# Designing a minibinder for a Sphingomonas DUF2147 protein

The target is a DUF2147 domain-containing protein from Sphingomonas.

Target sequence: MFFMILGMMMQAAQPGSGALCDVGRAVLVDLPSTSAKNEYVETAPERSGLMKLCPQLRHGLPDGYAAANDDARARASQHYPTSAPPPPWAGIYTVDAPVMAADGQSATVAISWECSGPCGSDTVSRYIRATGGWRREGKPRVLRMY

Starting binder sequence: DLEEEISKEMLKRAKELLKEYGIDFEKLKVIPYKAPDLVGAYLVRVDGDEEIDYIAKEGGRYILHIVDPEEFEELFN

Predicted complex (target, then binder):
């Protein structure tokens, strides 16, 4: 029988912040794939509700993403550059603290994307509890486009 | 600064944003609006009066807001 071992291994893999941080981890895993060194995640707790709630997540960003620094923030906020060539492009995802449904079976999470030029969006995604973790249900709902 | 000129720029930006998401701007009509601290335009289906989005200039950027039409109408009458 494998369930006793799998159950113990699955429980041991969750760090101390609980279900909301598991949702946050799933959101980070779902970020678009990138191999360019110009995509970032906001990890400062004063700027990211997720990172304030779950600071441990700043150490496990998906491949191709780095923690945003002041240089990345300056580049991502340059929406109308006047130089030629313009500064190098940067994009930053900022994930808010997930909001759990009363039954604990779903959560919503707001995600902001800010990037160089006339670029970016604010979206909300719904995550549902499923076998093996949290899974995004449906398409992100777009609230704003920049 | 002219209200007409701002509306043309807003329409151009709205077309660009909607095209990026695959939304056919030609199926929308534009209704300019002005409030004490906000200048913008409603985007409404041509085959109805349901508002689906609005665009406004905020902090030097044109922002397309996608809001519930019922809630949006309550804010303006």
């Amino acid at each position: 029988m494998f369930f006793m071992i799998l159950g113990m291994m699955m429980q041991a893999a969750q760090p101390g912040s609980g279900a909301l941080c598991d949702v946050g981890r799933a959101v980070l895993v779902d970020l678009p794939s990138t191999s360019a060194k110009n995509e970032y995640v906001e990890t400062a707790p004063e700027r990211s509700g997720l990172m304030k709630l779950c600071p441990q997540l700043r150490h496990g960003l998906p491949d191709g993403y780095a923690a945003a620094n002041d240089d990345a923030r300056a580049r991502a906020s340059q929406h109308y550059p006047t130089s030629a060539p313009p500064p190098p492009w940067a994009g930053i995802y900022t994930v808010d603290a997930p909001v759990m449904a009363a039954d604990g079976q779903s959560a919503t999470v707001a995600i902001s994307w800010e990037c160089s030029g006339p670029c970016g969006s604010d979206t909300v995604s719904r995550y549902i509890r499923a076998t093996g973790g949290w899974r995004r249900e449906g398409k992100p709902r777009v609230l704003r486009m920049y | 600064d002219l209200e007409e000129e701002i509306s043309k720029e807003m329409l151009k930006r709205a077309k660009e944003l909607l095209k990026e998401y695959g939304i056919d701007f030609e199926k929308l009509k534009v209704i300019p609006y002005k409030a004490p601290d906000l200048v913008g335009a409603y985007l409404v289906r041509v085959d109805g009066d349901e508002e689906i989005d609005y665009i406004a200039k905020e902090g030097g950027r044109y922002i397309l807001h996608i809001v519930d039409p019922e809630e949006f109408e309550e804010l303006f009458n």

Every complex described here is a computer model, and every binding outcome is a prediction drawn from those models, not a measurement.

## 1. Variant R61Y

Q: What does R61Y, in the binder's fourth strand, do to the starting design?

A: It is predicted to be harmful. An aromatic ring takes the place of a positive charge, but neither design docks convincingly, so no contacts explain the decline. The starting design remains the best design so far.

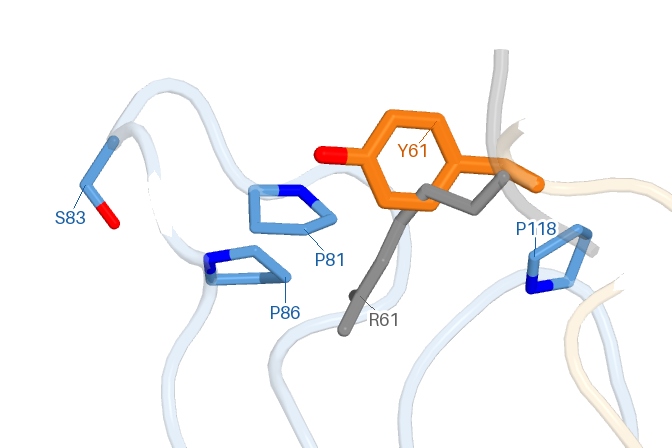
R61Y near target Pro81, Ser83, Pro86 and Pro118, with the old binder overlaid on the new pose, the old side chain gray, the new one orange and target residues blue. Throughout, dashed lines are the polar contacts of just the one model drawn; the discussion ignores those that don't recur across predictions.

## 2. Variant Y62R

Q: What about the reverse exchange next door, Y62R?

A: This replacement is also predicted to be harmful and is dropped. It adds a positive charge to the fourth strand, but the binder's placement stays too uncertain to say why that hurts.

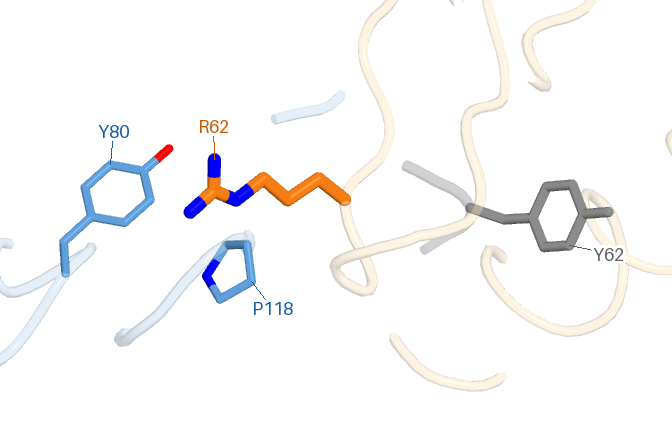
Y62R near target Tyr80 and Pro118, with the old binder overlaid on the new pose.

## 3. Variant R61E

Q: How does reversing a charge with R61E turn out?

A: The prediction is that it is harmful. Again there is no reliable complex to interpret, and the binder keeps Arg61.

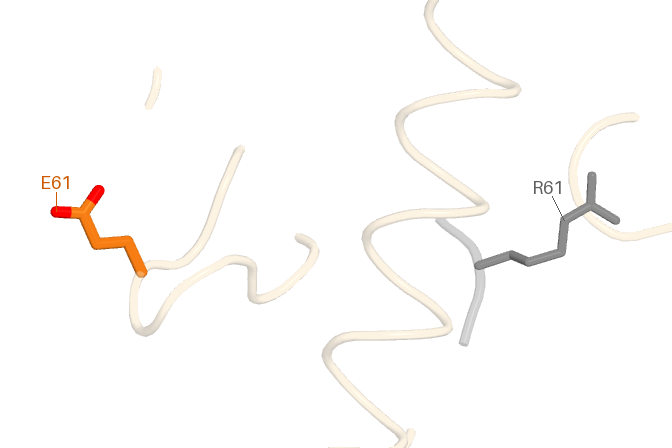
R61E, with the old binder overlaid on the new pose and no target residue close enough to show.

## 4. Variant Y21L+G60A

Q: What comes of Y21L+G60A, in the binder's first helix and the loop before its fourth strand?

A: The pair is predicted to be harmful and is set aside. It removes a ring and restricts a flexible glycine position, but without a settled binding mode neither change can be blamed.

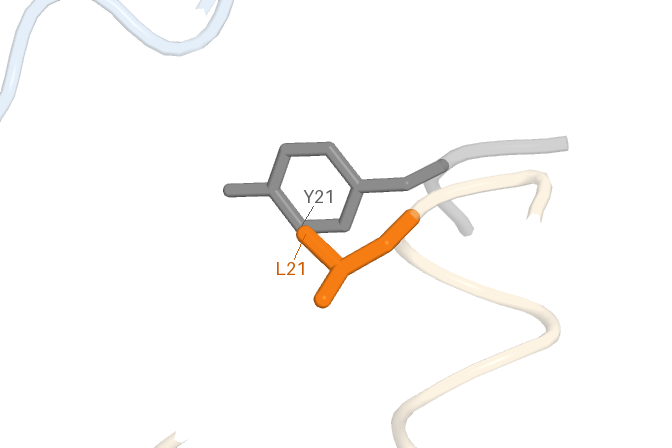
Y21L, with the old binder overlaid on the new pose and no target residue within range.

## 5. Variant L17I+Y21I

Q: How does the first helix respond to L17I+Y21I?

A: These replacements are predicted to be harmless, though they bring no gain. Both positions now carry branched hydrophobic side chains, and docking is still unresolved. The starting design stays.

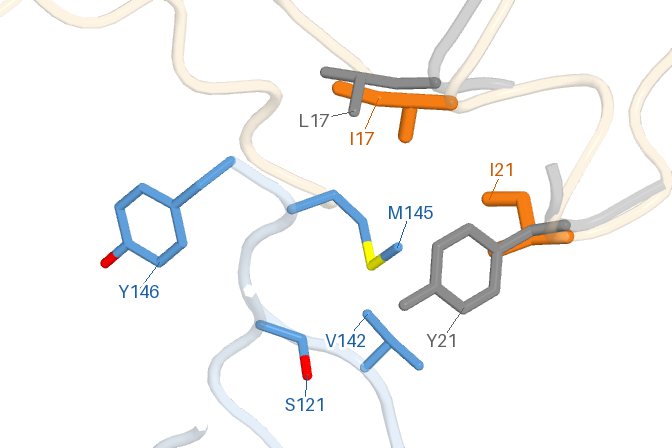
L17I+Y21I with target Ser121, Val142, Met145 and Tyr146.

## 6. Variant I23Y

Q: What is the effect of I23Y, in the loop after the first helix?

A: It is predicted to be helpful, and this becomes the best design so far. The binder now takes up a definable position on the target. Its Tyr23 makes no consistent target contact, however, so the benefit may be indirect, perhaps through the shape of the loop.

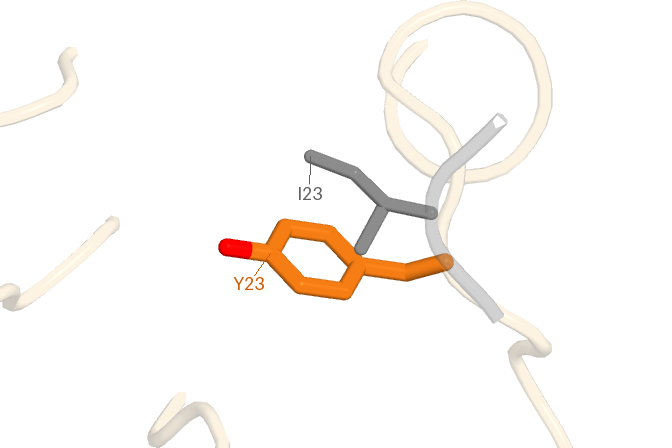
I23Y, with no target residue close enough to show.

## 7. Variant Y21L+E51K

Q: With I23Y carried forward, what does Y21L+E51K do?

A: The combination is predicted to be neutral and is not adopted. Binder Leu21 rests against target Val142 and Met145, as Tyr21 does. In the third strand, binder Glu51 has no lasting target contact, whereas Lys51 sits near the like charge of target Arg141.

Elsewhere, binder Asp68 gains a salt bridge to that arginine, and binder Arg61 meets target Tyr80. These gains may offset the repulsion.

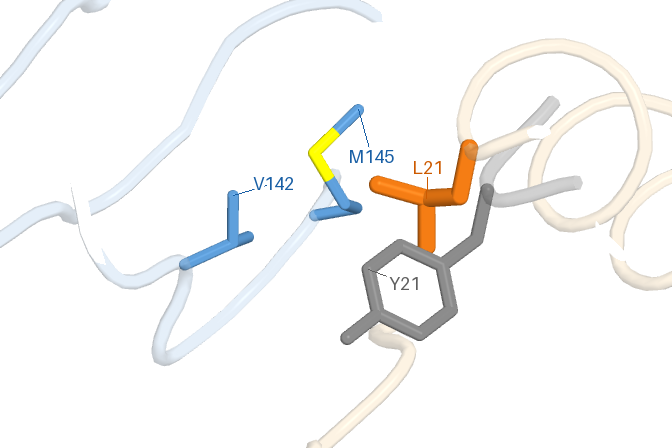
Y21L with target Val142 and Met145.

## 8. Variant R61N+I66M

Q: How does the fourth strand fare with R61N+I66M?

A: The pair is predicted to be very harmful and is discarded. Beforehand, binder Arg61 hydrogen-bonds to target His79 and lies against His79 and Tyr146. Binder Ile66 packs with target Val142 and Leu143 and shares a backbone hydrogen bond with Leu143, as paired strands do.

The variant no longer docks reliably. Asparagine has less reach than arginine, and methionine lacks isoleucine's strand-favoring branch, so either could be responsible.

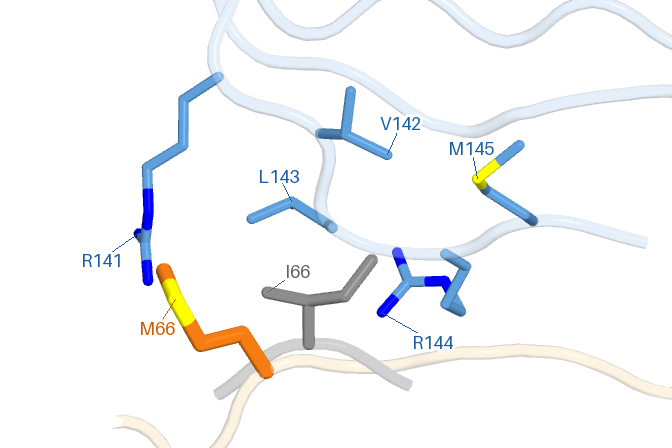
I66M overlaid on the earlier design's pose, beside target Arg141, Val142, Leu143, Arg144 and Met145.

## 9. Variant R13F+L64D

Q: What happens with R13F+L64D, in the first helix and fourth strand?

A: This variant is predicted to be very harmful and is rejected. Binder Arg13 normally hydrogen-bonds to the backbone of target Tyr146, while binder Leu64 both packs against target Met145 and bonds to its backbone.

With the replacements, no dependable binding mode remains. Phenylalanine's side chain cannot donate that hydrogen bond, and aspartate would put a charge against a greasy methionine. Both are plausible causes.

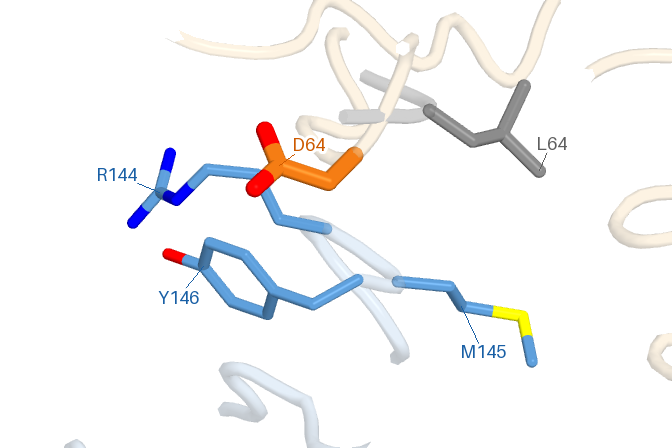
L64D overlaid on the earlier design's pose, beside target Arg144, Met145 and Tyr146.

## 10. Variant L18H+D53Q

Q: What does L18H+D53Q, in the first helix and third strand, bring?

A: It is predicted to be very helpful, and both replacements join I23Y in the best design so far. Binder Leu18 has no persistent target contact, but His18 packs against target Val142. Binder position 53 stays off the target as either aspartate or glutamine.

The helix appears to reseat. Its Met10 gains contact with target Tyr146, its Leu17 with Val142 and its Tyr21 with Pro140, while its Glu20 and Tyr21 leave target Met145. A better fit along the helix may explain the gain, though neither replacement is tested alone.

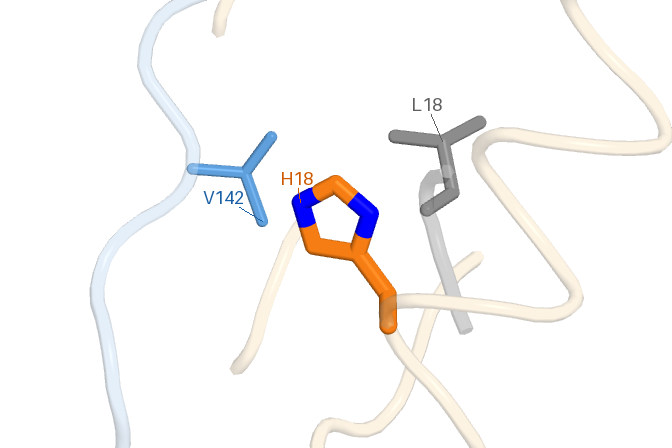
L18H beside target Val142, with the old binder overlaid on the new pose.

## 11. Variant D47E+L64Y

Q: How does enlarging two side chains with D47E+L64Y work out?

A: Together they are predicted to be very harmful, so neither is kept. Binder Asp47, in a loop, forms a salt bridge with target Lys139, and binder Leu64 holds target Met145 through side chain and backbone. The variant's position on the target becomes uncertain. Glutamate may misplace the charge, tyrosine may crowd the paired strands, or both.

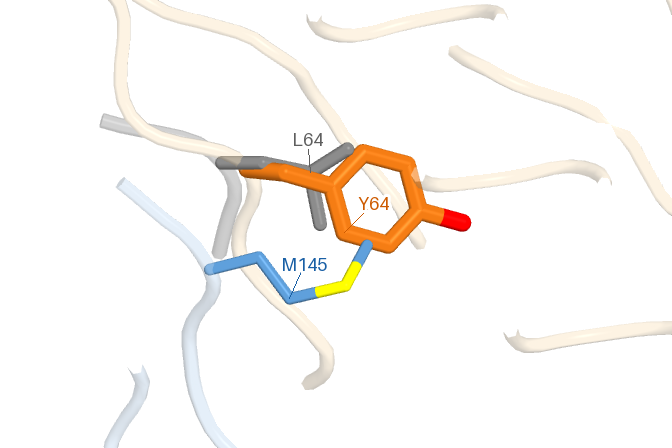
L64Y with target Met145.

## 12. Variant G22D+Y62Q

Q: What follows from G22D+Y62Q, in the loop after the first helix and the fourth strand?

A: The prediction is that this pair is very harmful, and it is dropped. Binder Asp22 preserves glycine's backbone hydrogen bond to target Lys139. Binder Tyr62 only grazes target Tyr80, Met145 and Tyr146, and Gln62 just brushes Tyr80.

The larger losses lie in the helix: binder Met10 leaves target Tyr146, and binder Arg13 loses its hydrogen bonds to the backbone of target Pro118 and Tyr146. Either replacement might have shifted the helix.

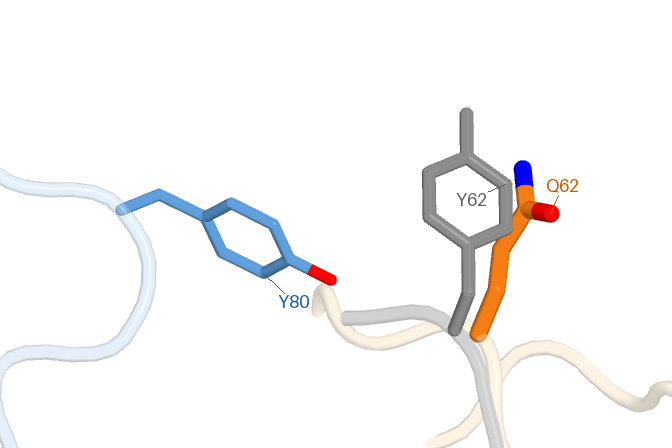
Y62Q with target Tyr80.

## 13. Variant D47E

Q: What does D47E do by itself?

A: Alone, it is predicted to be very harmful, and Asp47 stays. Binder Glu47 carries the same charge but fails to keep the salt bridge with target Lys139. Binder Gly22 also loses its hydrogen bond to that lysine, while binder His18 and Met10 part from target Val142 and Tyr146, respectively. Side-chain length seems to matter here, and this replacement could account for much of the decline in variant 11.

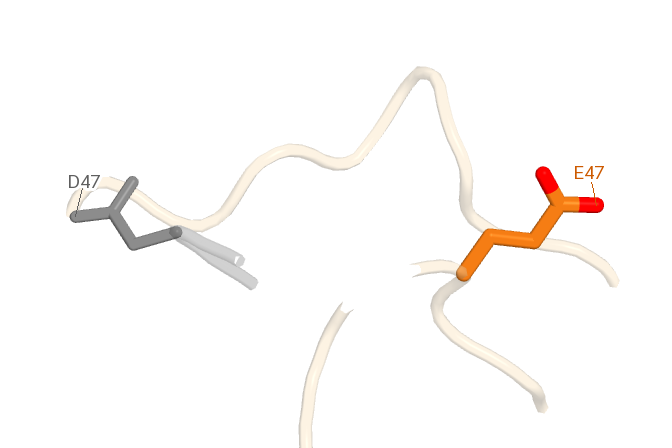
D47E, with the old binder overlaid on the new pose and no target residue near enough to draw.

## 14. Variant Y23E+G60F

Q: How do two loop replacements, Y23E+G60F, perform?

A: They are predicted to be very harmful and are not retained. In the best design so far, binder Tyr23 now lies against target Lys139 and Pro140 and hydrogen-bonds to their backbone, while binder Gly60 skims target Tyr80.

The variant has no trustworthy docked position. Glutamate could attract a lysine, but it lacks tyrosine's ring and hydroxyl donor. Bulky phenylalanine may also strain the other loop.

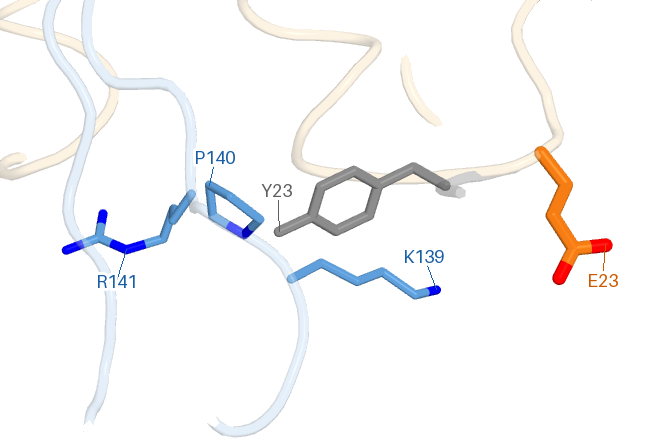
Y23E overlaid on the earlier design's pose, beside target Lys139, Pro140 and Arg141.

## 15. Variant Y21L

Q: What is the result of Y21L on its own?

A: It is predicted to be very harmful, so Tyr21 remains. The binder's ring spans target Pro140 and Val142, whereas leucine reaches only Pro140. Lost hydrophobic coverage may contribute. The same replacement keeps its Val142 contact in variant 7, before the helix reseats.

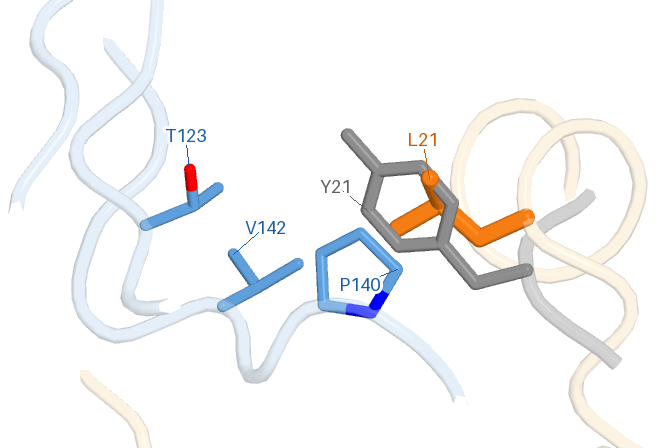
Y21L with target Thr123, Pro140 and Val142.

## 16. Variant H65Y

Q: What does H65Y change in the fourth strand?

A: This replacement is predicted to be harmless, but with no gain the binder keeps His65. Histidine and tyrosine both pack against target Arg144, suggesting that either flat ring suits the arginine's long side chain.

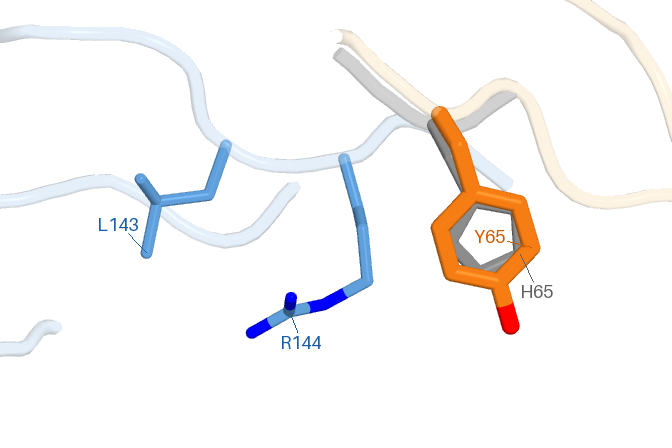
H65Y with target Leu143 and Arg144.

## 17. Variant Y21L+D37G

Q: What happens when Y21L is paired with a loop replacement, as Y21L+D37G?

A: The pair is predicted to be neutral, leaving the best design so far unchanged. Binder Leu21 again touches target Pro140 without Val142, and binder position 37 makes no regular target contact before or after.

D37G apparently offsets the penalty in variant 15, but the contacts do not show how. Losing Val142 therefore cannot be the whole explanation for that penalty.

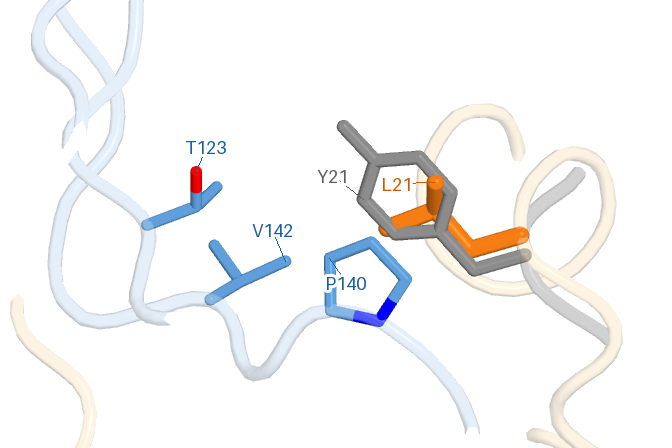
Y21L, from the paired variant, with target Thr123, Pro140 and Val142.

## 18. Variant Y21F

Q: What does removing a hydroxyl with Y21F do?

A: It is predicted to be harmless, with no advantage to carry forward. Binder Phe21 maintains the packing against target Pro140 and Val142 and also touches Thr123. The hydroxyl seems dispensable.

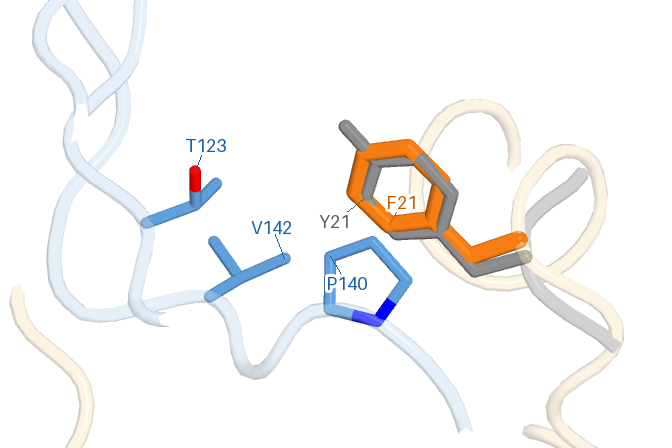
Y21F with target Thr123, Pro140 and Val142.

## 19. Variant R13S+R61K

Q: How does exchanging two arginines, R13S+R61K, turn out?

A: The variant is predicted to be harmful and is not kept. Binder Arg13 hydrogen-bonds to the backbone of target Pro118 and Tyr146, while short Ser13 merely brushes target Met145. Binder Lys61 still lies against target His79, but lacks arginine's hydrogen bond to it and its packing with target Tyr146. Arginine's reach and broad hydrogen-bonding tip may matter at either site.

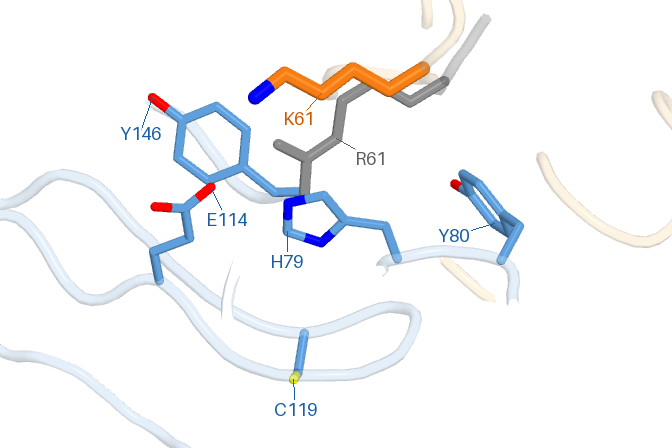
R61K with target His79, Tyr80, Glu114, Cys119 and Tyr146.

## What the predictions favor

The best design overall is variant 10, carrying L18H+I23Y+D53Q. It is predicted to bind far better than the start, with a confidently modeled interface.

Final binder sequence: DLEEEISKEMLKRAKELHKEYGYDFEKLKVIPYKAPDLVGAYLVRVDGDEEIQYIAKEGGRYILHIVDPEEFEELFN

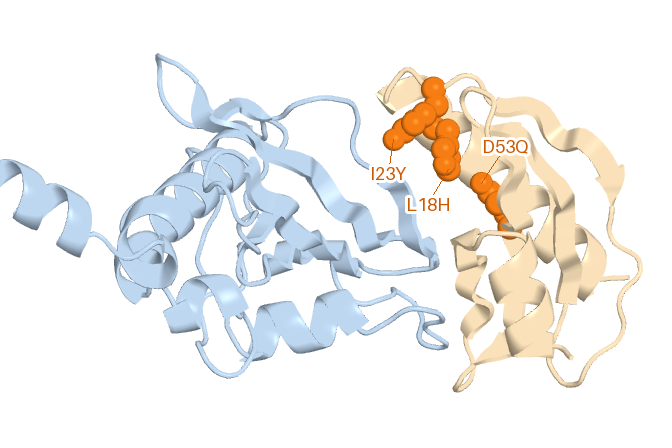
The final complex, with the target pale blue, the binder pale orange and side chains that differ from the start as orange spheres.

The models favor a binder strand paired with the target's C-terminal strand. Binder Leu64 and Ile66 form backbone bonds to target Met145 and Leu143, respectively, and supply medium-sized hydrophobic side chains. Binder Ile63 packs against target Arg144 and Tyr146, and either histidine or tyrosine at binder position 65 suits Arg144.

Alongside, the binder's helix covers target Pro140, Val142, Met145 and Tyr146 with Met10, Leu17, His18 and Tyr21. An aromatic ring is the safer choice at binder position 21, since leucine depends on context.

Polar contacts hold the ends. Target Lys139 is met by the binder's short, acidic Asp47, its Gly22 backbone and its Tyr23 ring. At the other end, the predictions favor long hydrogen-bond donors: binder Arg13 for the backbone of target Pro118 and Tyr146, and binder Arg61 for target His79.

The clearest change to avoid is lengthening binder Asp47. Paired replacements also argue, less directly, against charge or bulk at binder position 64, against disturbing its Gly22, Tyr23, Gly60, Tyr62 or Ile66, and against giving up its Arg13 or Arg61.